Reshaping a nanobody's interface with a SnoaL-like domain protein

A helical methionine, with its flexible nonpolar side chain, marked the site on this target, a SnoaL-like domain protein from Actinomycetes. Around it, helices and loops offered a mixture of hydrophobic, polar and acidic residues.

Target sequence: MDLVERIAKHRRMAESYRDKYVLQKVQEGESYDEWEFADDAVYTSPYFVADQELVLKDVATHWDTAATIEAKAYGVVFPDWKPVDFKVWPAENGFVQRYRWEGTNVNTGKTMGFYSISFVDTDDDCRIVHWSTYVNDDEYGPFLEAAIGARGPFHGDEYMQALARHFEKHGITL

Starting nanobody (VHH): DVQLVESGGGLVQPGGSLRLSCAASESSPLPSSMAWYRQGPGEQRELVAVIFIGGAAIYADSVKGRFTISRDNAKNMVYLLMSNLRPEDTAVYYCNRFRGRPWGQGTQVTVSS

Folding the sequences together gives this model.
Amino acid sequence: MDLVERIAKHRRMAESYRDKYVLQKVQEGESYDEWEFADDAVYTSPYFVADQELVLKDVATHWDTAATIEAKAYGVVFPDWKPVDFKVWPAENGFVQRYRWEGTNVNTGKTMGFYSISFVDTDDDCRIVHWSTYVNDDEYGPFLEAAIGARGPFHGDEYMQALARHFEKHGITL
Amino acid sequence: DVQLVESGGGLVQPGGSLRLSCAASESSPLPSSMAWYRQGPGEQRELVAVIFIGGAAIYADSVKGRFTISRDNAKNMVYLLMSNLRPEDTAVYYCNRFRGRPWGQGTQVTVSS
């Protein structure tokens, strides 16, 4: 695959993620149709799974979890929570993507927002080898405290435990 | 990919109980997130419950309070304890990583008098 084709493919991969997961256009069970993961692909995030590398195939279900579970969890305090900006920088070896997220706290009336940034590395066949996600705690921490009563960085499955506790507290189900 | 095999299905009367099991291969630990799904006759497959590696669990509204998902990481097992079963719980039940593919053969649960 030549350089022009690689960059175009990386852009399509990022836009597919935006359209299918970020904008919540993917139906249950339809994820991963446009992507291939390398066998040893990993996910990292200093904020959500501090000090860990996860198997990316396992984490790819986490994106679907985020779209389904987070929307319901955050929606108690931030019912209008949504992406408001998207940028992608495709490159030879992968892509970088950035989302601005915003919501209005129904208890205070204040709009809160944060950026999330993902770095995605690919191999010669455009298979994903490493996905890393970054957020700024100064923005995201206060949002999370208001939304679910917990703030990162999270270790192990602490983030998913916080979401599950929030579901139980508010009677939310899948 | 981890190989997963469902078992424990059967015929049970309304109000009864059943425990489903999901075994992973001995050489592979369970994925960090595991789920039970079900597919009733003529229906789309639906998520029933999710369990995370530390034991936190989330349930579909139709089963909350009646079903309990659990995992034993040392034995590479996931379980679904189903109580107070109803005819609408009749389905093929599938175990997988949350939103994972491909699907196994599943295990049939039939709730009928």

Numbering is sequential along each chain, not an antibody scheme. Every structure, and every gain, loss or tie, was estimated by computation rather than measured.

In the starting model, the nanobody's CDR2 laid F52 against that methionine, target M160, and I58 against a neighbouring hydrophobic patch. CDR3 met target T61, D64 and T65, while framework residues covered the target's C-terminal T173 and L174.

The first mutant, G54N in CDR2, was predicted to weaken binding relative to the start. The glycine's backbone had hydrogen-bonded to target D157, and with asparagine there the nanobody could not be placed reliably. Glycine allows backbone shapes that other residues find costly, which may have mattered here.

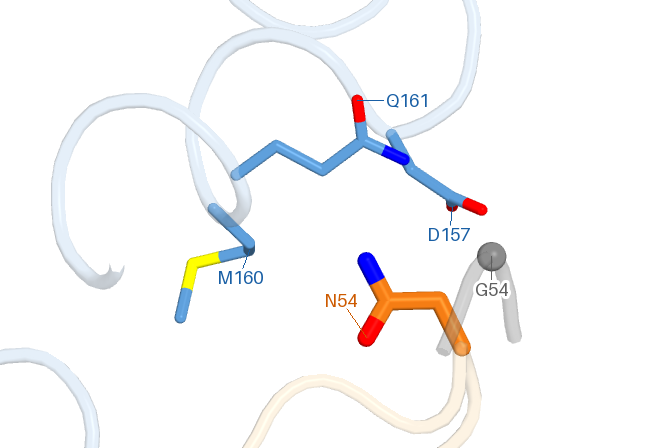
The G54N swap near target D157, M160 and Q161, with the old side chain in gray, the new in orange and target residues in blue. The close-ups each come from a single predicted structure, whose polar contacts are dashed; the discussion ignores those that don't recur across predictions.

G54N/F98D also ranked lower than the start. In CDR3, F98 had rested on target T61 and T65, and aspartate put a charge in place of its ring. No dependable complex emerged, but G54N alone had already had that effect, so the aspartate's role was unclear.

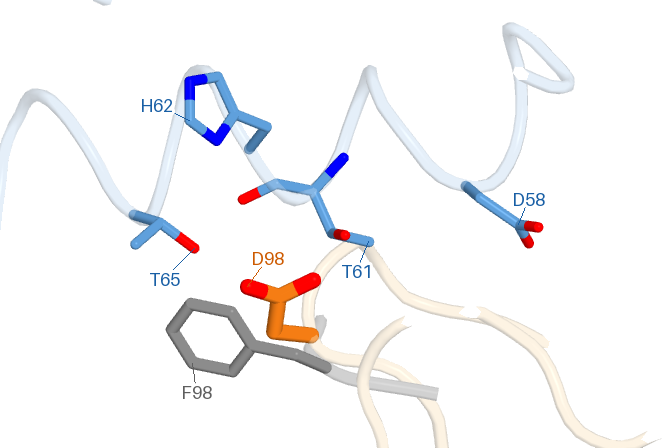
F98D overlaid on the earlier design's pose, beside target T61, H62 and T65.

F52W/F98P was predicted to strengthen binding greatly and became the running best. F52 had touched target T65, I69 and M160. Tryptophan kept I69 and M160 and traded T65 for H62, making a hydrogen bond that a phenyl ring cannot offer. Proline stayed against target T65 but lost the backbone hydrogen bond to T61, and the nanobody's A56 gained contact with M160. The larger indole was a plausible source of the gain, though neither swap was tested alone.

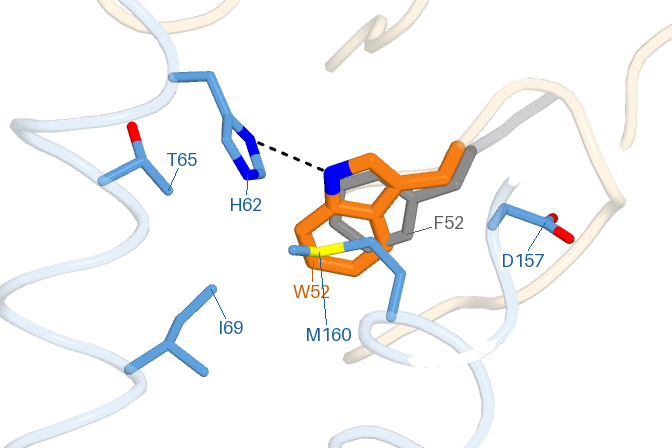
F52W among target H62, T65, I69 and M160.

With I58K/Y59R, the modelled interaction became much weaker. I58 had nestled among target I69, A164, F167 and L174, while the backbone of Y59 paired with that of L174. The mutant had no trustworthy placement, perhaps because burying a lysine in so nonpolar a patch is expensive.

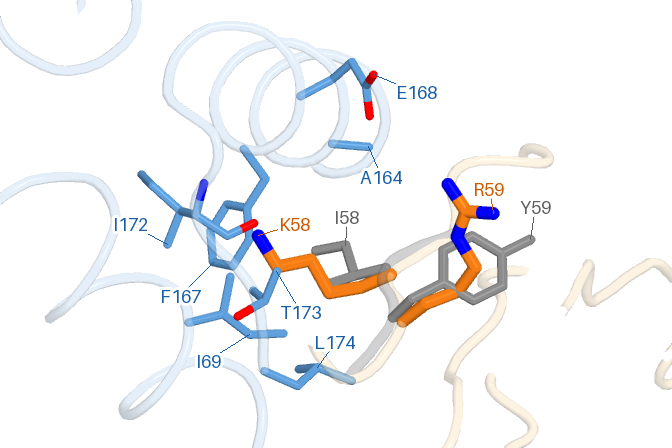
I58K/Y59R overlaid on the earlier design's pose, with target I69, A164, F167 and L174.

A56K, in CDR2, was predicted to be highly damaging. The alanine had fitted against target M160 and Q161, and lysine left the binding mode unresolved. A long, charged side chain probably could not be accommodated so close to that helix.

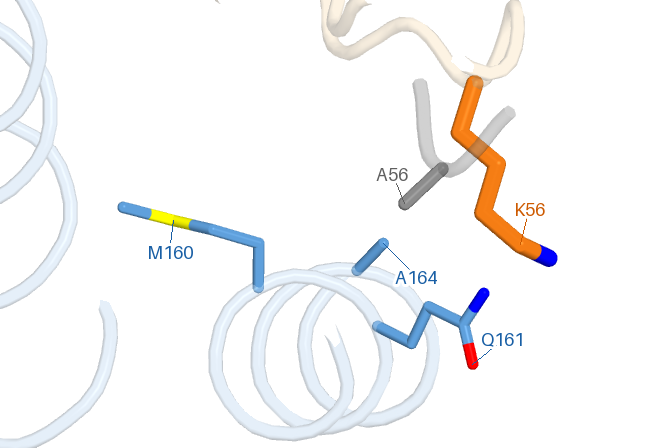
A56K next to target M160, Q161 and A164.

The mutant A56L/R99W ranked far below the running best. Besides enlarging residue 56, it removed an arginine that formed a salt bridge with target D64 and a hydrogen bond to the backbone of E30. No convincing complex was found, and either crowding or the lost charge could have been responsible.

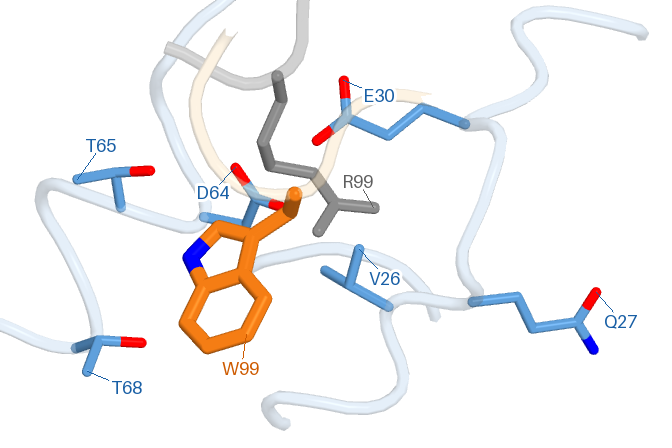
R99W with target E30, D64 and T65.

A56Y/P98Y was predicted to be strongly deleterious. Bulky rings replaced compact residues facing target M160 and Q161 on one side and T65 on the other, and the nanobody's position became uncertain. Crowding at 56 again seemed likely, though the swaps could not be separated.

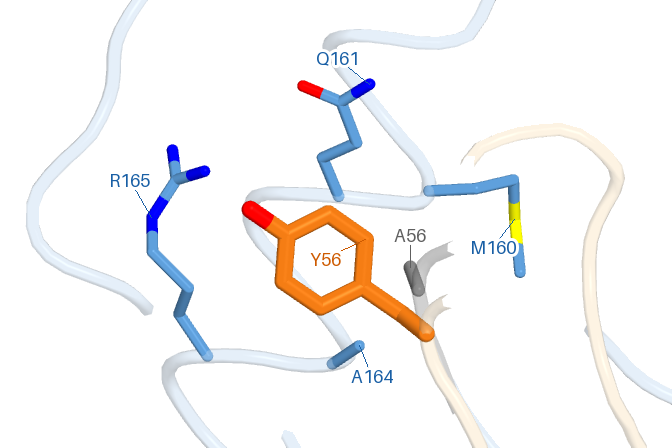
A56Y beside target M160, Q161, A164 and R165.

Predicted binding weakened sharply with I58G/R101I. R101, in CDR3, had only grazed target G29, whereas I58 had covered the hydrophobic patch. Stripping away that side chain was the likelier cause, but there was no reliable model to inspect.

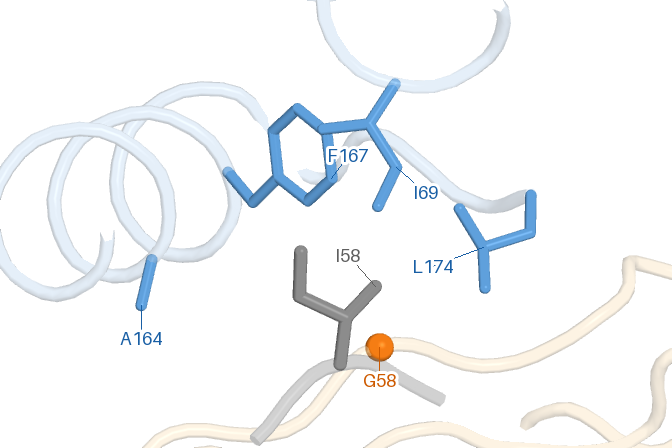
I58G facing target I69, A164, F167 and L174.

R99K was predicted to be neutral and was not carried forward. Lysine preserved the salt bridge to target D64 and added contact with T61, while the hydrogen bonds from residue 99 to target E30 and from W52 to target H62 disappeared. This suggested that either positive side chain could serve, and that neither hydrogen bond was essential.

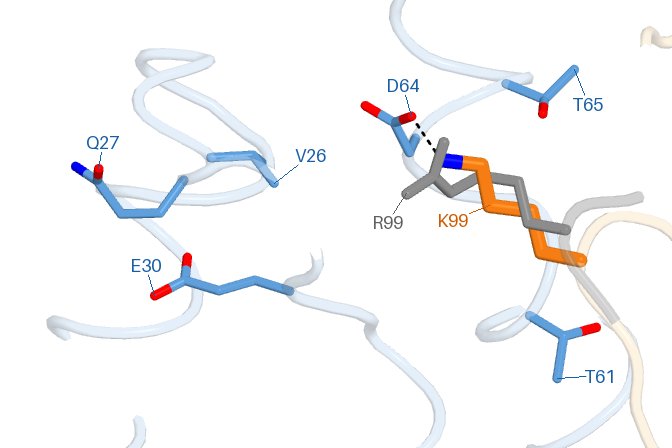
R99K near target E30, T61 and D64.

A56N/P98F made the modelled interaction far weaker. It put a polar amide against target M160 and Q161 and restored the original phenylalanine near T65, leaving no well-defined complex. The result fitted a need for a small residue at 56, although losing the proline may also have contributed.

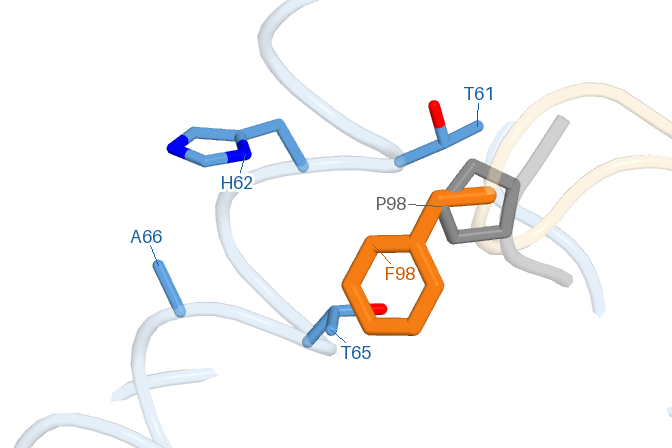
P98F overlaid on the earlier design's pose, with target T61, H62, T65 and A66.

G55S/R101Y ranked much lower than the running best. The original residues had merely brushed target D157 and G29, respectively, so the contacts did not explain why this mutant could not be confidently placed. A conformational need for glycine in CDR2 was one possibility.

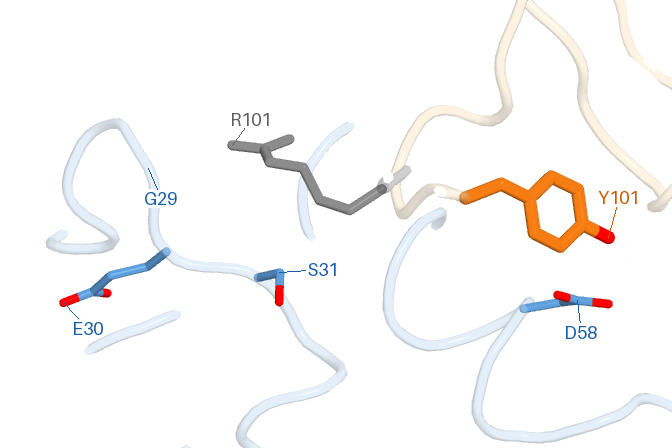
R101Y overlaid on the earlier design's pose, near target G29, E30 and S31.

S33V/I53N was predicted to be beneficial, and both swaps joined the running best. In CDR1, S33 had scarcely reached target H62. Valine packed against it, while W52 lost its hydrogen bond and packing there in this model. Residue 53 remained peripheral, just touching target D157. Better nonpolar cover for the histidine, a more polar rim, or both could have accounted for the gain.

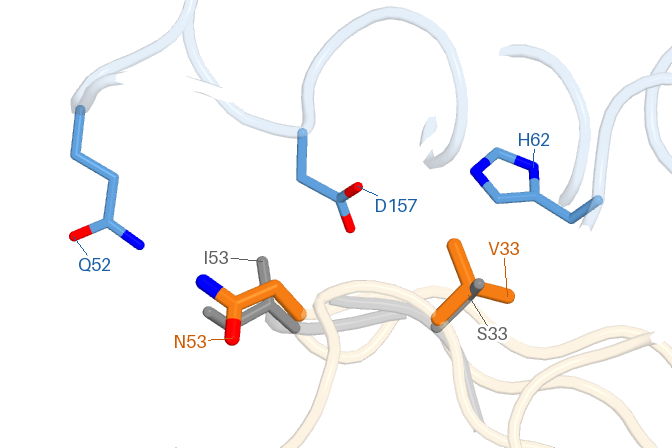
S33V/I53N with target Q52, H62 and D157.

P31R/W52N was predicted to weaken binding severely. P31, in CDR1, had made only glancing contact with target D58, but W52 had lain across I69 and M160. No credible arrangement was found, plausibly because a small amide could not replace that broad aromatic surface.

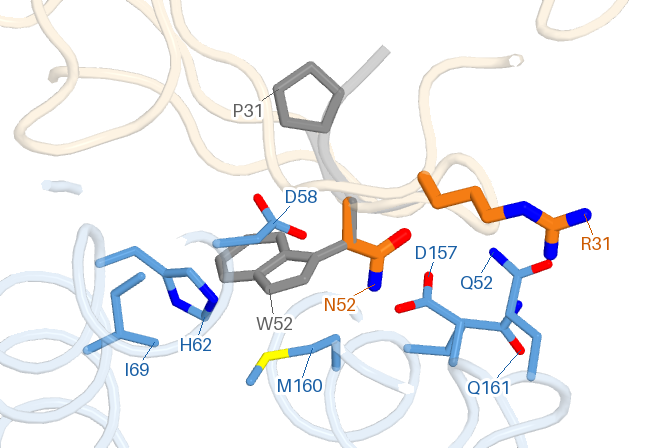
P31R/W52N overlaid on the earlier design's pose, with target D58, H62, I69 and M160.

The single swap I58F ranked far higher and became the running best. Phenylalanine retained isoleucine's contacts with target I69, A164, F167 and L174 and extended to M160 and L163, apparently filling the patch more completely. Elsewhere, the nanobody's V50 met target T65, W52 met A66, and the G54 backbone hydrogen-bonded to Q161. R99 lost its packing against target D64 but kept the salt bridge.

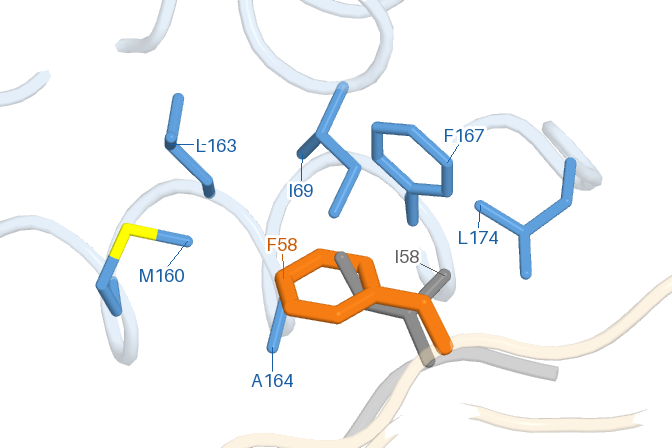
I58F among target I69, M160, L163, A164, F167 and L174.

W52F/F58I, which restored both starting residues, was predicted to be very damaging. Residue 52 lost target H62 and A66, and residue 58 lost M160 and L163. The nanobody also gave up V50's contact with T65, P98's with H62, and D61's hydrogen bond to T173. Undoing I58F probably explained much of the drop, leaving the tryptophan's share uncertain.

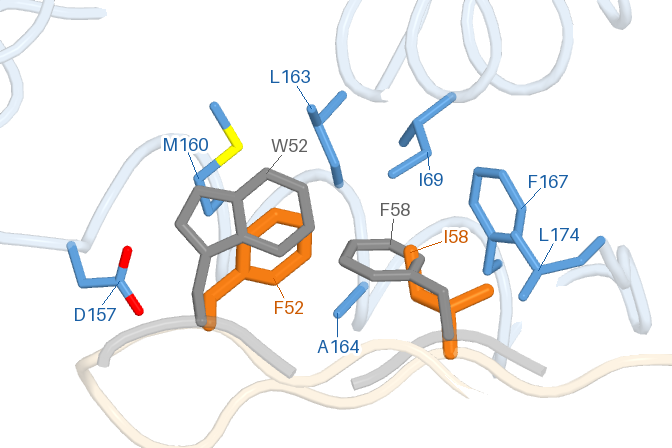
W52F/F58I with target I69, M160, L163, F167 and L174.

The best design overall was S33V/F52W/I53N/I58F/F98P, which ranked far above the start and had a confidently predicted interface.

Final nanobody: DVQLVESGGGLVQPGGSLRLSCAASESSPLPSVMAWYRQGPGEQRELVAVIWNGGAAFYADSVKGRFTISRDNAKNMVYLLMSNLRPEDTAVYYCNRPRGRPWGQGTQVTVSS

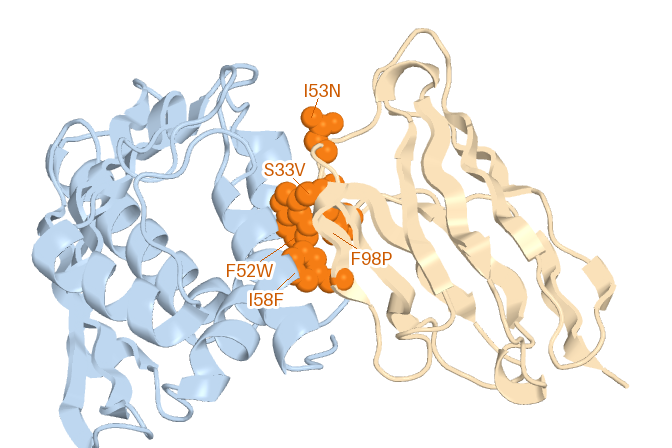
The whole final complex, with the target pale blue, the nanobody pale orange and side chains that differ from the start as orange spheres.

For this target, the predictions favored an aromatic CDR2 around target I69 and M160. The clearest preference was phenylalanine at binder position 58. Tryptophan at 52, valine at 33 and proline at 98, all ending against target H62, were favored only in paired swaps, as was asparagine at 53. The preferred models also kept a positive residue at 99 opposite target D64, and the Y59 backbone paired with target L174. They favored leaving G54 and A56 small, and disfavored mutants that put a charge or a gap at 58, a small polar residue at 52, or extra bulk at 54 through 56.